Biochemist: This site asks one binder to satisfy several kinds of chemistry. A target helix offers greasy phenylalanine and isoleucine side chains beside charged and polar ones, neighbouring strands carry acids among hydrophobic residues, and a loop adds threonine, proline and arginine. The target is a Uma2 family endonuclease from Clostridium, and the binder is an 88-residue minibinder. Structures and rankings alike are computed, and no experiment stands behind them.
Target sequence: MVMGISSMLYNFFKGSKCTPYSEQIEVIFKNDSEIYKFLPDVFVMCDDADKKGESFISAPKIVFEVVSPEHSDHDYFIKANIYQRFGVLEYNIVEQSGMVTQYVLKDGAYRTPKVLESTDEYISFVFPELKFNLKEIFL
Starting binder, our first reference: MRTFEEILEKFREVNKEFQEIKKNPVFSKEDKKRIKELKAEFDVLWDELFRKAGIVGAEAVSKKMFKEIKSMTRSLVIAVGRIEREEQ

This is the structural model for those sequences.
Amino acid sequence: MVMGISSMLYNFFKGSKCTPYSEQIEVIFKNDSEIYKFLPDVFVMCDDADKKGESFISAPKIVFEVVSPEHSDHDYFIKANIYQRFGVLEYNIVEQSGMVTQYVLKDGAYRTPKVLESTDEYISFVFPELKFNLKEIFL
Amino acid sequence: MRTFEEILEKFREVNKEFQEIKKNPVFSKEDKKRIKELKAEFDVLWDELFRKAGIVGAEAVSKKMFKEIKSMTRSLVIAVGRIEREEQ
Repeated sequence: MVMGISSMLYNFFKGSKCTPYSEQIEVIFKNDSEIYKFLPDVFVMCDDADKKGESFISAPKIVFEVVSPEHSDHDYFIKANIYQRFGVLEYNIVEQSGMVTQYVLKDGAYRTPKVLESTDEYISFVFPELKFNLKEIFL
Repeated sequence: MRTFEEILEKFREVNKEFQEIKKNPVFSKEDKKRIKELKAEFDVLWDELFRKAGIVGAEAVSKKMFKEIKSMTRSLVIAVGRIEREEQ
């Protein structure tokens, strides 16, 4: 799934101001009172992003995370609240079944998520022309 | 501001009505309209949930509470999505 998502994003963002990144790249979320360090499965950064060494210190525009059996739905709810607070515009939670929960940031908060079934078309909120059938990410 | 338990109870009330409509083997025009209205009520409750979680801390929503809210939300949001695709 991660490779399939990365491939779709790479093809879409090729030659643009934005770049998809996958696995093993740290994103640091920091303010005056808290700090979080995450390794999102796939995320998109644009030319306004800041780095410190090998780590990003800006919020991604889009995040995709493939659900691990070892993590609960509650763990992803906690992370959604952090992403909301730090301004991640779109957060996609991809289940092993192929279902996707899509949070979008509006007026400082995530709204009722969209729920996509494995036969549905994914359409990005942030980049409306970024779209593909979810069946295409199953390898 | 409502407590997380009060928010959950409102989700349950909306879901109870949706589950009654789901008993119908085929949705009438009125059923489809009512399902969309129930979705609008869910949207208000989700906004309240996430705003309160941002203020109080998301950890105050228990694992059990969130699992129930997610299950109800998934069922309703999928139903609305299918209705909307049929109407295209």
Begin with alanine 58 to leucine. Ala58 sits in the binder's loop between helices 2 and 3, against target Phe77, Ile78 and Asn81. What does a larger greasy side chain do there?

Structural biologist: The variant is far inferior by the score, so alanine stays. Leu58 still meets Ile78 and Asn81 but loses Phe77. Both residues are hydrophobic, so the likely problem is size: the loop sits close to the target helix, and the extra bulk probably doesn't fit.

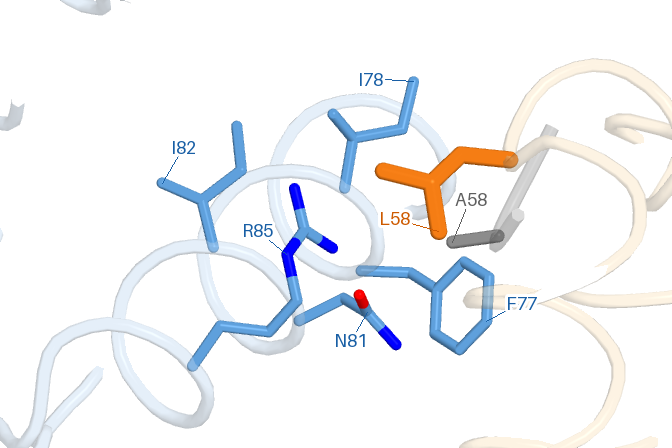
Alanine 58 to leucine, with the old side chain gray, the new one orange and target residues including Phe77, Ile78 and Asn81 blue. The close-ups each come from a single predicted structure, whose polar contacts are dashed; the text follows the consensus of the predictions, so the two can differ.

Biochemist: Next, aspartate 43 to leucine, on helix 2. Asp43 hydrogen-bonds to target Thr112 in the loop. Could greasy contact replace that?

Structural biologist: Apparently not: this variant ranks much lower, and the reference keeps Asp43. Leu43 rests on Thr112 and makes a hydrogen bond to it through its own backbone, but the aspartate side chain's bond is gone. Trp46 also loses Tyr103, and Val77 loses Lys114. I infer that the polar threonine is better served by a polar partner.

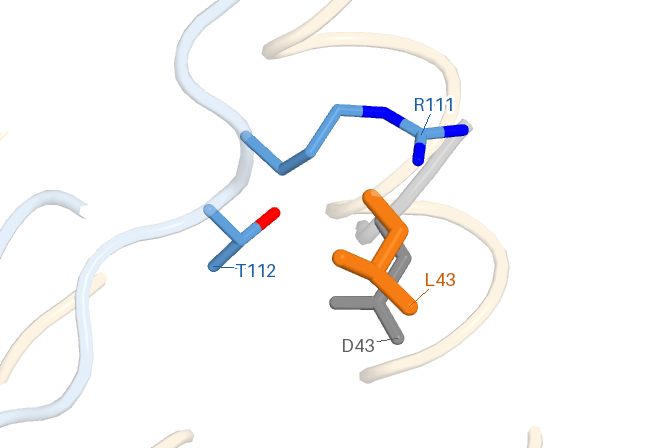
Aspartate 43 to leucine, beside target Arg111 and Thr112.

Biochemist: Now two mutations together on helix 3: threonine 73 to glutamate and arginine 74 to methionine. Thr73 only grazes Thr112, while Arg74 forms a salt bridge with target Glu95 and lies against Met99.

Structural biologist: The double variant is a much poorer predicted binder, and neither mutation is kept. Glu73 makes only marginal contact with Pro113 and Val115. Met74 covers Met99 and Val115 but cannot pair with Glu95, and Lys70 loses its salt bridge to Asp73. The pair removes a positive charge and adds a negative one near an acidic stretch of target, which may be the trouble. The two effects can't be separated here.

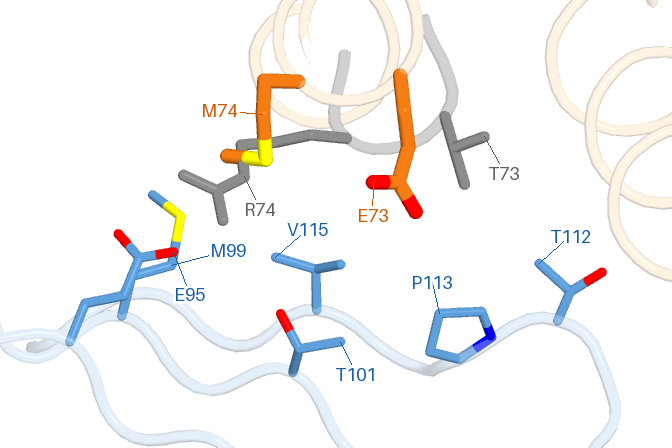
Threonine 73 to glutamate and arginine 74 to methionine, near target Glu95, Met99, Thr112 and Val115.

Biochemist: Back to helix 2, with phenylalanine 50 to methionine. Phe50 touches Phe77, Ala80, Asn81, Tyr103 and Tyr110 of the target, which is a broad footprint for one ring.

Structural biologist: The variant ranks higher, and Met50 enters the reference. Its own contacts shrink to Phe77, so they don't explain the gain. The neighbours do more: Phe42 reaches Thr112, Trp46 hydrogen-bonds to the backbone of Tyr110, and Asp47 lies along Arg111. Perhaps the flexible, unbranched methionine lets them settle better.

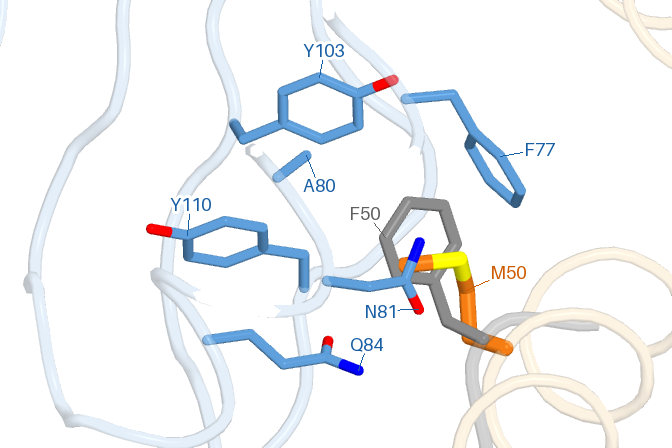
Phenylalanine 50 to methionine, facing target Phe77, Asn81, Tyr103 and Tyr110.

Biochemist: With Met50 in place, take glutamate 59 to histidine and arginine 85 to histidine together. Glu59, in the loop, leans on Ile78. Arg85, near the end of helix 3, has salt bridges with target Glu117 and Asp120.

Structural biologist: By the score the variant is level with the reference, which stays as it is. His59 makes only slight contact with His74 and Ile78, and His85 has no lasting contact at all. The salt bridges at position 85 therefore seem to add little, perhaps because they lie at the rim, though a compensating effect from position 59 can't be excluded.

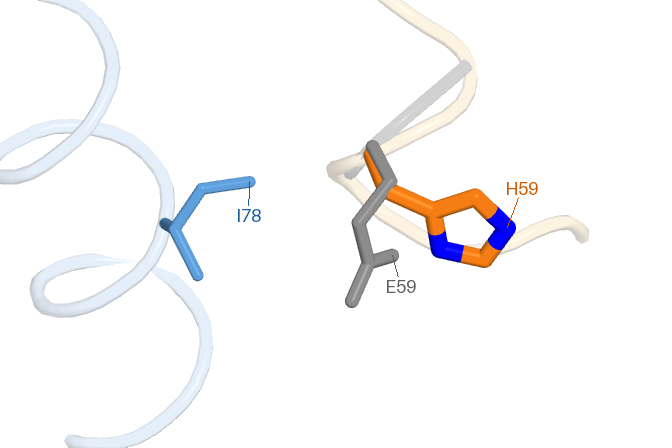
Glutamate 59 to histidine, beside target Ile78.

Biochemist: Phenylalanine 66 to tyrosine adds one hydroxyl. Phe66, on helix 3, lies against Asp73, His74 and Phe77.

Structural biologist: There is no real change in rank, and Phe66 remains. Tyr66 touches the same three residues. The aromatic ring is preserved, which probably matters more here than the added hydroxyl.

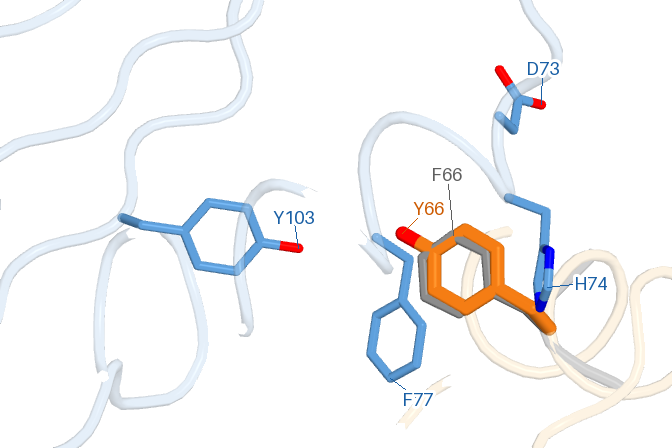
Phenylalanine 66 to tyrosine, against target Asp73, His74 and Phe77.

Biochemist: Aspartate 31 to glutamate, then. It sits on helix 2 with no steady target contact, and the charge is unchanged.

Structural biologist: As a predicted binder it is about equal, so Asp31 stays. Glu31 doesn't reach the target either. Arg85 loses its salt bridge with Glu117, but the score hardly responds. A like-for-like swap away from the interface gives little reason for a shift.

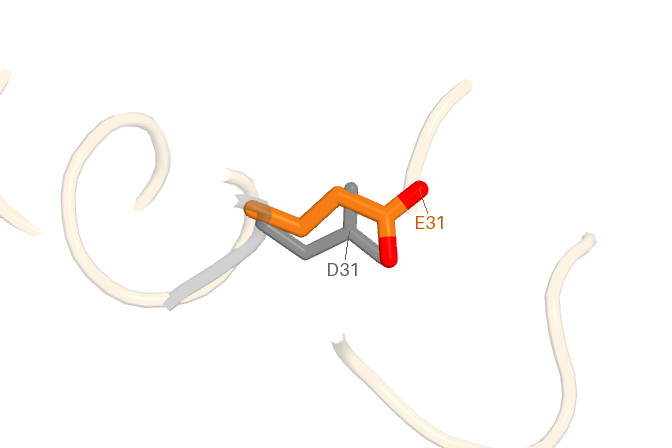
Aspartate 31 to glutamate, with no target residue close enough to be drawn.

Biochemist: Now lysine 63 to glutamate along with phenylalanine 66 to tyrosine. Lys63, at the start of helix 3, rests on His74; Phe66 has the contacts I listed before.

Structural biologist: The pair comes out even with the reference, and neither is adopted. Glu63 still rests on His74, and Tyr66 keeps all three partners. Met50 gains Asn81 while Arg85 loses Glu117. Reversing the charge at 63 seems to cost little, presumably because the contact with His74 doesn't depend on it.

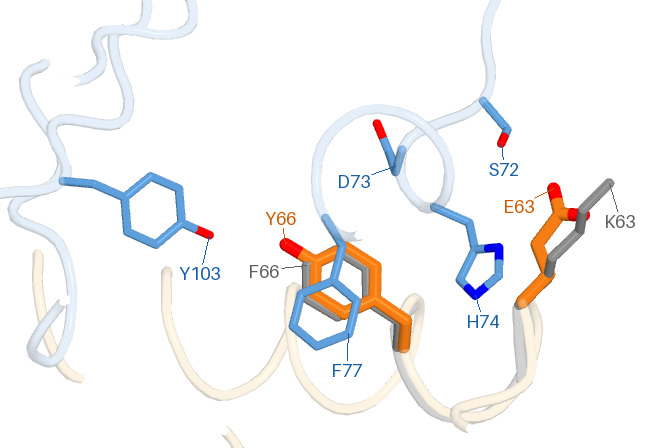
Lysine 63 to glutamate and phenylalanine 66 to tyrosine, near target Asp73, His74 and Phe77.

Biochemist: Two tryptophans next: phenylalanine 42 to tryptophan on helix 2 and lysine 70 to tryptophan on helix 3. Phe42 lies on Thr112. Lys70 touches Asp73 and has salt bridges with both Asp73 and Glu95, so those would be given up.

Structural biologist: This variant is superior by the score, and both tryptophans join the reference. Trp42 makes only light contact with Thr112. Trp70 covers Asp73, Thr101, Pro113 and Val115, trading two salt bridges for a wide surface. Elsewhere Lys39 reaches Thr112 and Met50 gains a backbone hydrogen bond to Gln84, while Asp47 loses Arg111. The contacts suggest that the large aromatic at 70 matters, but the mutations came together, so the credit remains shared.

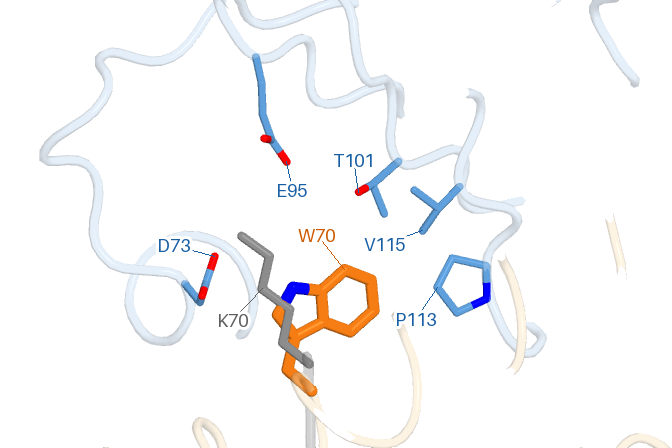
Lysine 70 to tryptophan, over target Asp73, Thr101, Pro113 and Val115.

Biochemist: On this new reference, arginine 85 to lysine. Arg85 pairs with Glu117 and Asp120 and also lies against Asp120.

Structural biologist: The two are predicted to bind about equally well, and arginine stays. Lys85 reproduces every one of those contacts, as expected when one positive side chain replaces another.

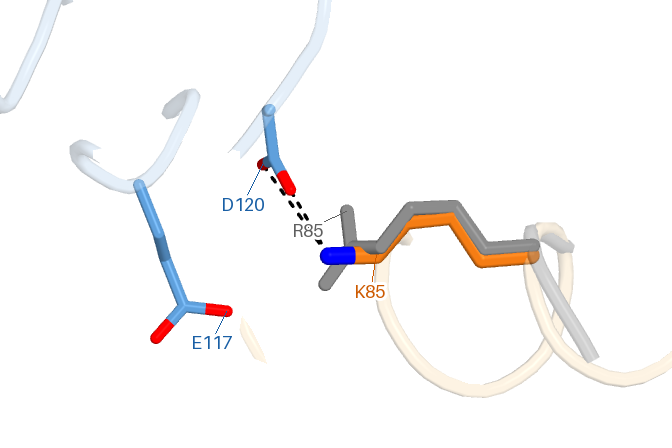
Arginine 85 to lysine, facing target Glu117 and Asp120.

Biochemist: Then remove charge at two places: lysine 63 to glutamine and arginine 85 to methionine. The old partners are His74 for Lys63, and Glu117 and Asp120 for Arg85.

Structural biologist: Again the ranking barely moves, and the reference is unchanged. Gln63 still covers His74, whereas Met85 merely brushes Asp120. Neither positive charge appears essential, consistent with contacts at the edge that contribute modestly.

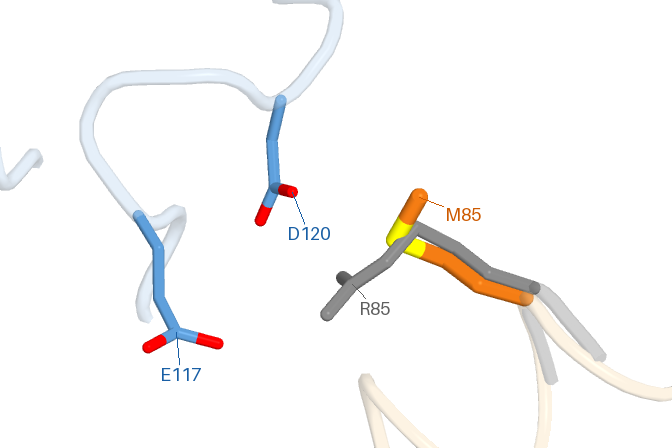
Arginine 85 to methionine, near target Glu117 and Asp120.

Biochemist: Lysine 63 to glutamate alone, now beside the tryptophans. Lys63 still rests on His74.

Structural biologist: It scores on a par with the reference, so lysine is retained. Glu63 makes the same contact with His74. Charge at this position seems to have little influence.

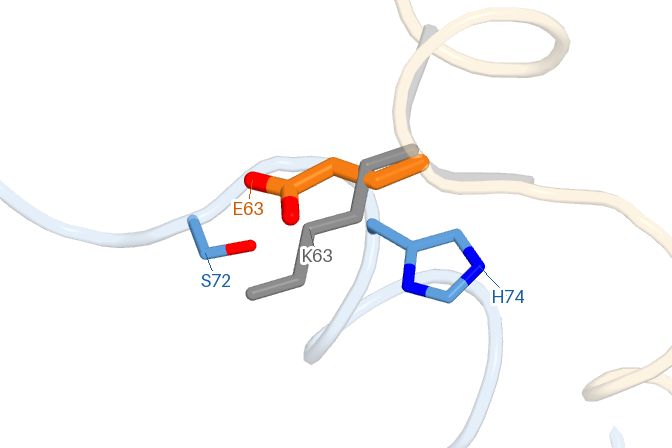
Lysine 63 to glutamate, beside target Ser72 and His74.

Biochemist: Aspartate 47 to asparagine with phenylalanine 66 to lysine. Asp47 has only a passing contact with Ala109; Phe66 still lies against Asp73, His74 and Phe77.

Structural biologist: This variant ranks lower, and both mutations are dropped. Asn47 keeps its passing contact. Lys66 hydrogen-bonds to His74 and touches Phe77 but leaves Asp73, and Val61 loses its backbone hydrogen bond to His74. A charged chain is probably a poor substitute for an aromatic ring beside Phe77, though asparagine 47 may share the blame.

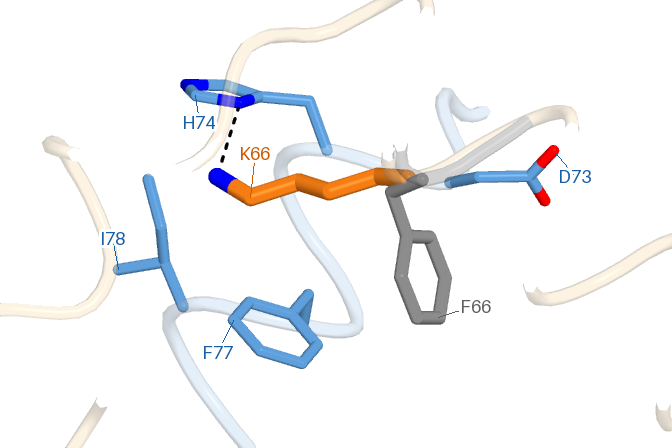
Phenylalanine 66 to lysine, near target Asp73, His74 and Phe77.

Biochemist: Methionine 50 back to phenylalanine, with phenylalanine 66 to leucine. Met50 now touches Phe77, Gln84 and Tyr110 and has its backbone bond to Gln84. Phe66 has its usual three partners.

Structural biologist: The result is a poorer predicted binder, so Met50 and Phe66 stay. Phe50 recovers its broad footprint, including Ala80, Asn81 and Tyr103, but the backbone bond to Gln84 goes, as does Trp46's bond to the backbone of Tyr110. Leu66 loses Asp73. Leucine's smaller, non-aromatic side chain may cover less, but either mutation could be responsible.

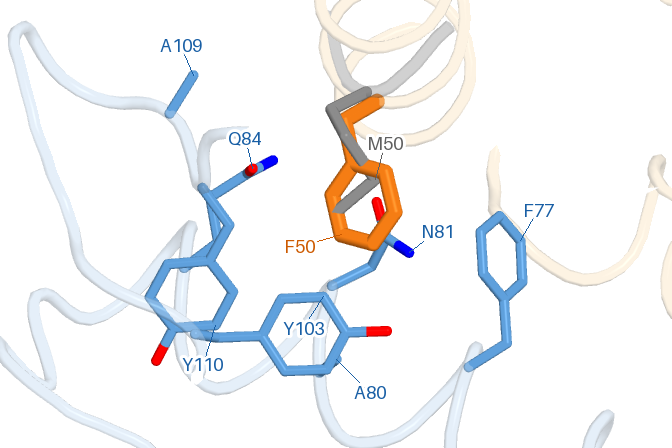
Methionine 50 to phenylalanine, facing target Phe77, Gln84, Tyr103 and Tyr110.

Biochemist: Arginine 74 to phenylalanine, by itself. Arg74 has the salt bridge with Glu95 and lies on Met99.

Structural biologist: The score shows no clear preference, and Arg74 remains. Phe74 gives up Glu95 but covers Met99 and Val115. Greasy contact may offset the lost salt bridge.

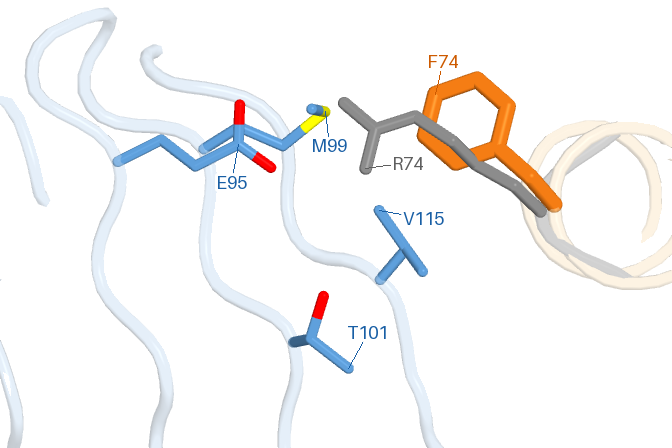
Arginine 74 to phenylalanine, against target Glu95, Met99 and Val115.

Biochemist: Tryptophan 46 to phenylalanine, on helix 2. Trp46 lies against Tyr103, Arg111, Thr112 and Pro113, and its side chain hydrogen-bonds to the backbone of Tyr110 and Arg111.

Structural biologist: The variant holds its rank without improving on it, so tryptophan stays. Phe46 keeps all four packing partners and loses the hydrogen bonds. The shared aromatic surface probably does most of the work.

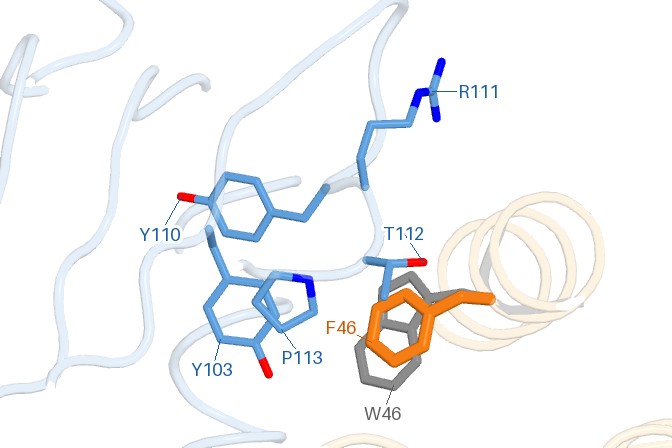
Tryptophan 46 to phenylalanine, over target Tyr103, Arg111, Thr112 and Pro113.

Biochemist: Arginine 85 to methionine without a companion. The salt bridges to Glu117 and Asp120 are at stake.

Structural biologist: The prediction is again roughly a draw, and arginine is kept. Met85 just grazes Asp120. Losing those salt bridges alone costs little, which fits a marginal position.

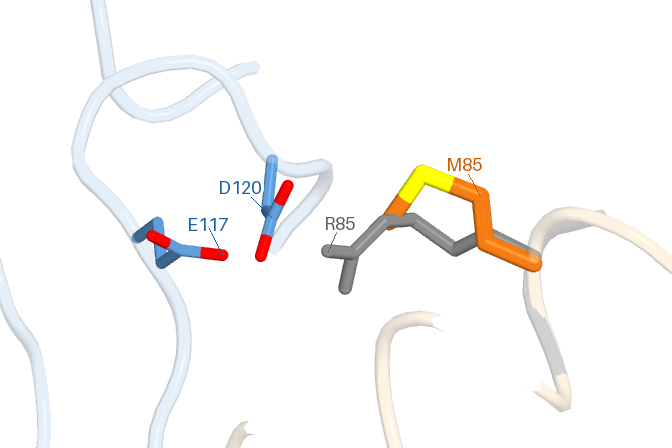
Arginine 85 to methionine as a single mutation, near target Glu117 and Asp120.

Biochemist: And lysine 63 to asparagine, a shorter, neutral side chain over His74?

Structural biologist: It is neither better nor worse to any clear degree, and Lys63 stays. Asn63 still touches His74, so this contact seems to tolerate changes in both length and charge.

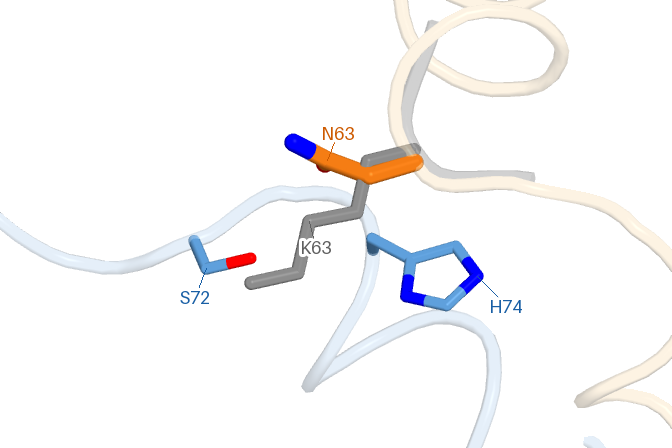
Lysine 63 to asparagine, beside target Ser72 and His74.

Biochemist: So which design stands as the overall best?

Structural biologist: The one carrying Trp42, Met50 and Trp70. It is far superior to the starting design by the score, and its modelled interface is confident.
Final binder: MRTFEEILEKFREVNKEFQEIKKNPVFSKEDKKRIKELKAEWDVLWDELMRKAGIVGAEAVSKKMFKEIWSMTRSLVIAVGRIEREEQ

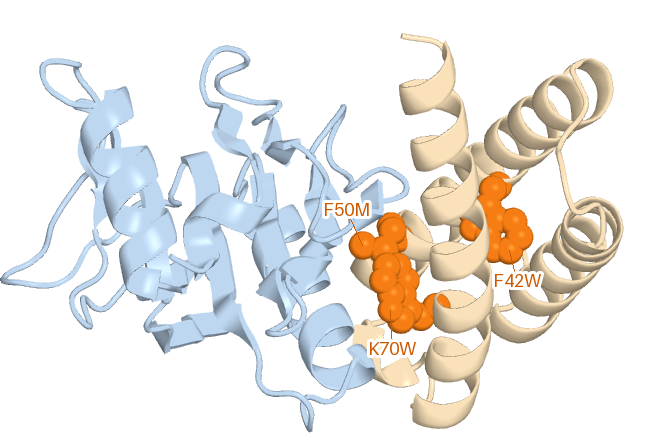
The whole final complex, with the target pale blue, the binder pale orange and the side chains that differ from the start as orange spheres.

Biochemist: What does this target want from a binder?

Structural biologist: The predictions favor a small residue at 58, where leucine is much worse against the Phe77 helix. They favor aspartate at 43 for Thr112, and an aromatic at 46 over Tyr103 and Pro113. At 66 they favor an aromatic ring: tyrosine matches phenylalanine, while lysine and leucine appear only in poorer pairs. Methionine suits 50 better than phenylalanine did in the starting design, and the later reversal agrees, though it came with leucine 66.

Biochemist: And the charged positions?

Structural biologist: Trp70 looks valuable across Thr101, Pro113 and Val115, even at the cost of salt bridges, but its gain is shared with Trp42. Positions 63 and 85 are permissive. Arg74 can become phenylalanine, yet methionine there fared badly alongside glutamate 73, so added acid near Glu95 and Glu117 is a suspect, not a proven fault. Avoid bulk at 58, a greasy side chain at 43 and, more tentatively, anything non-aromatic at 66.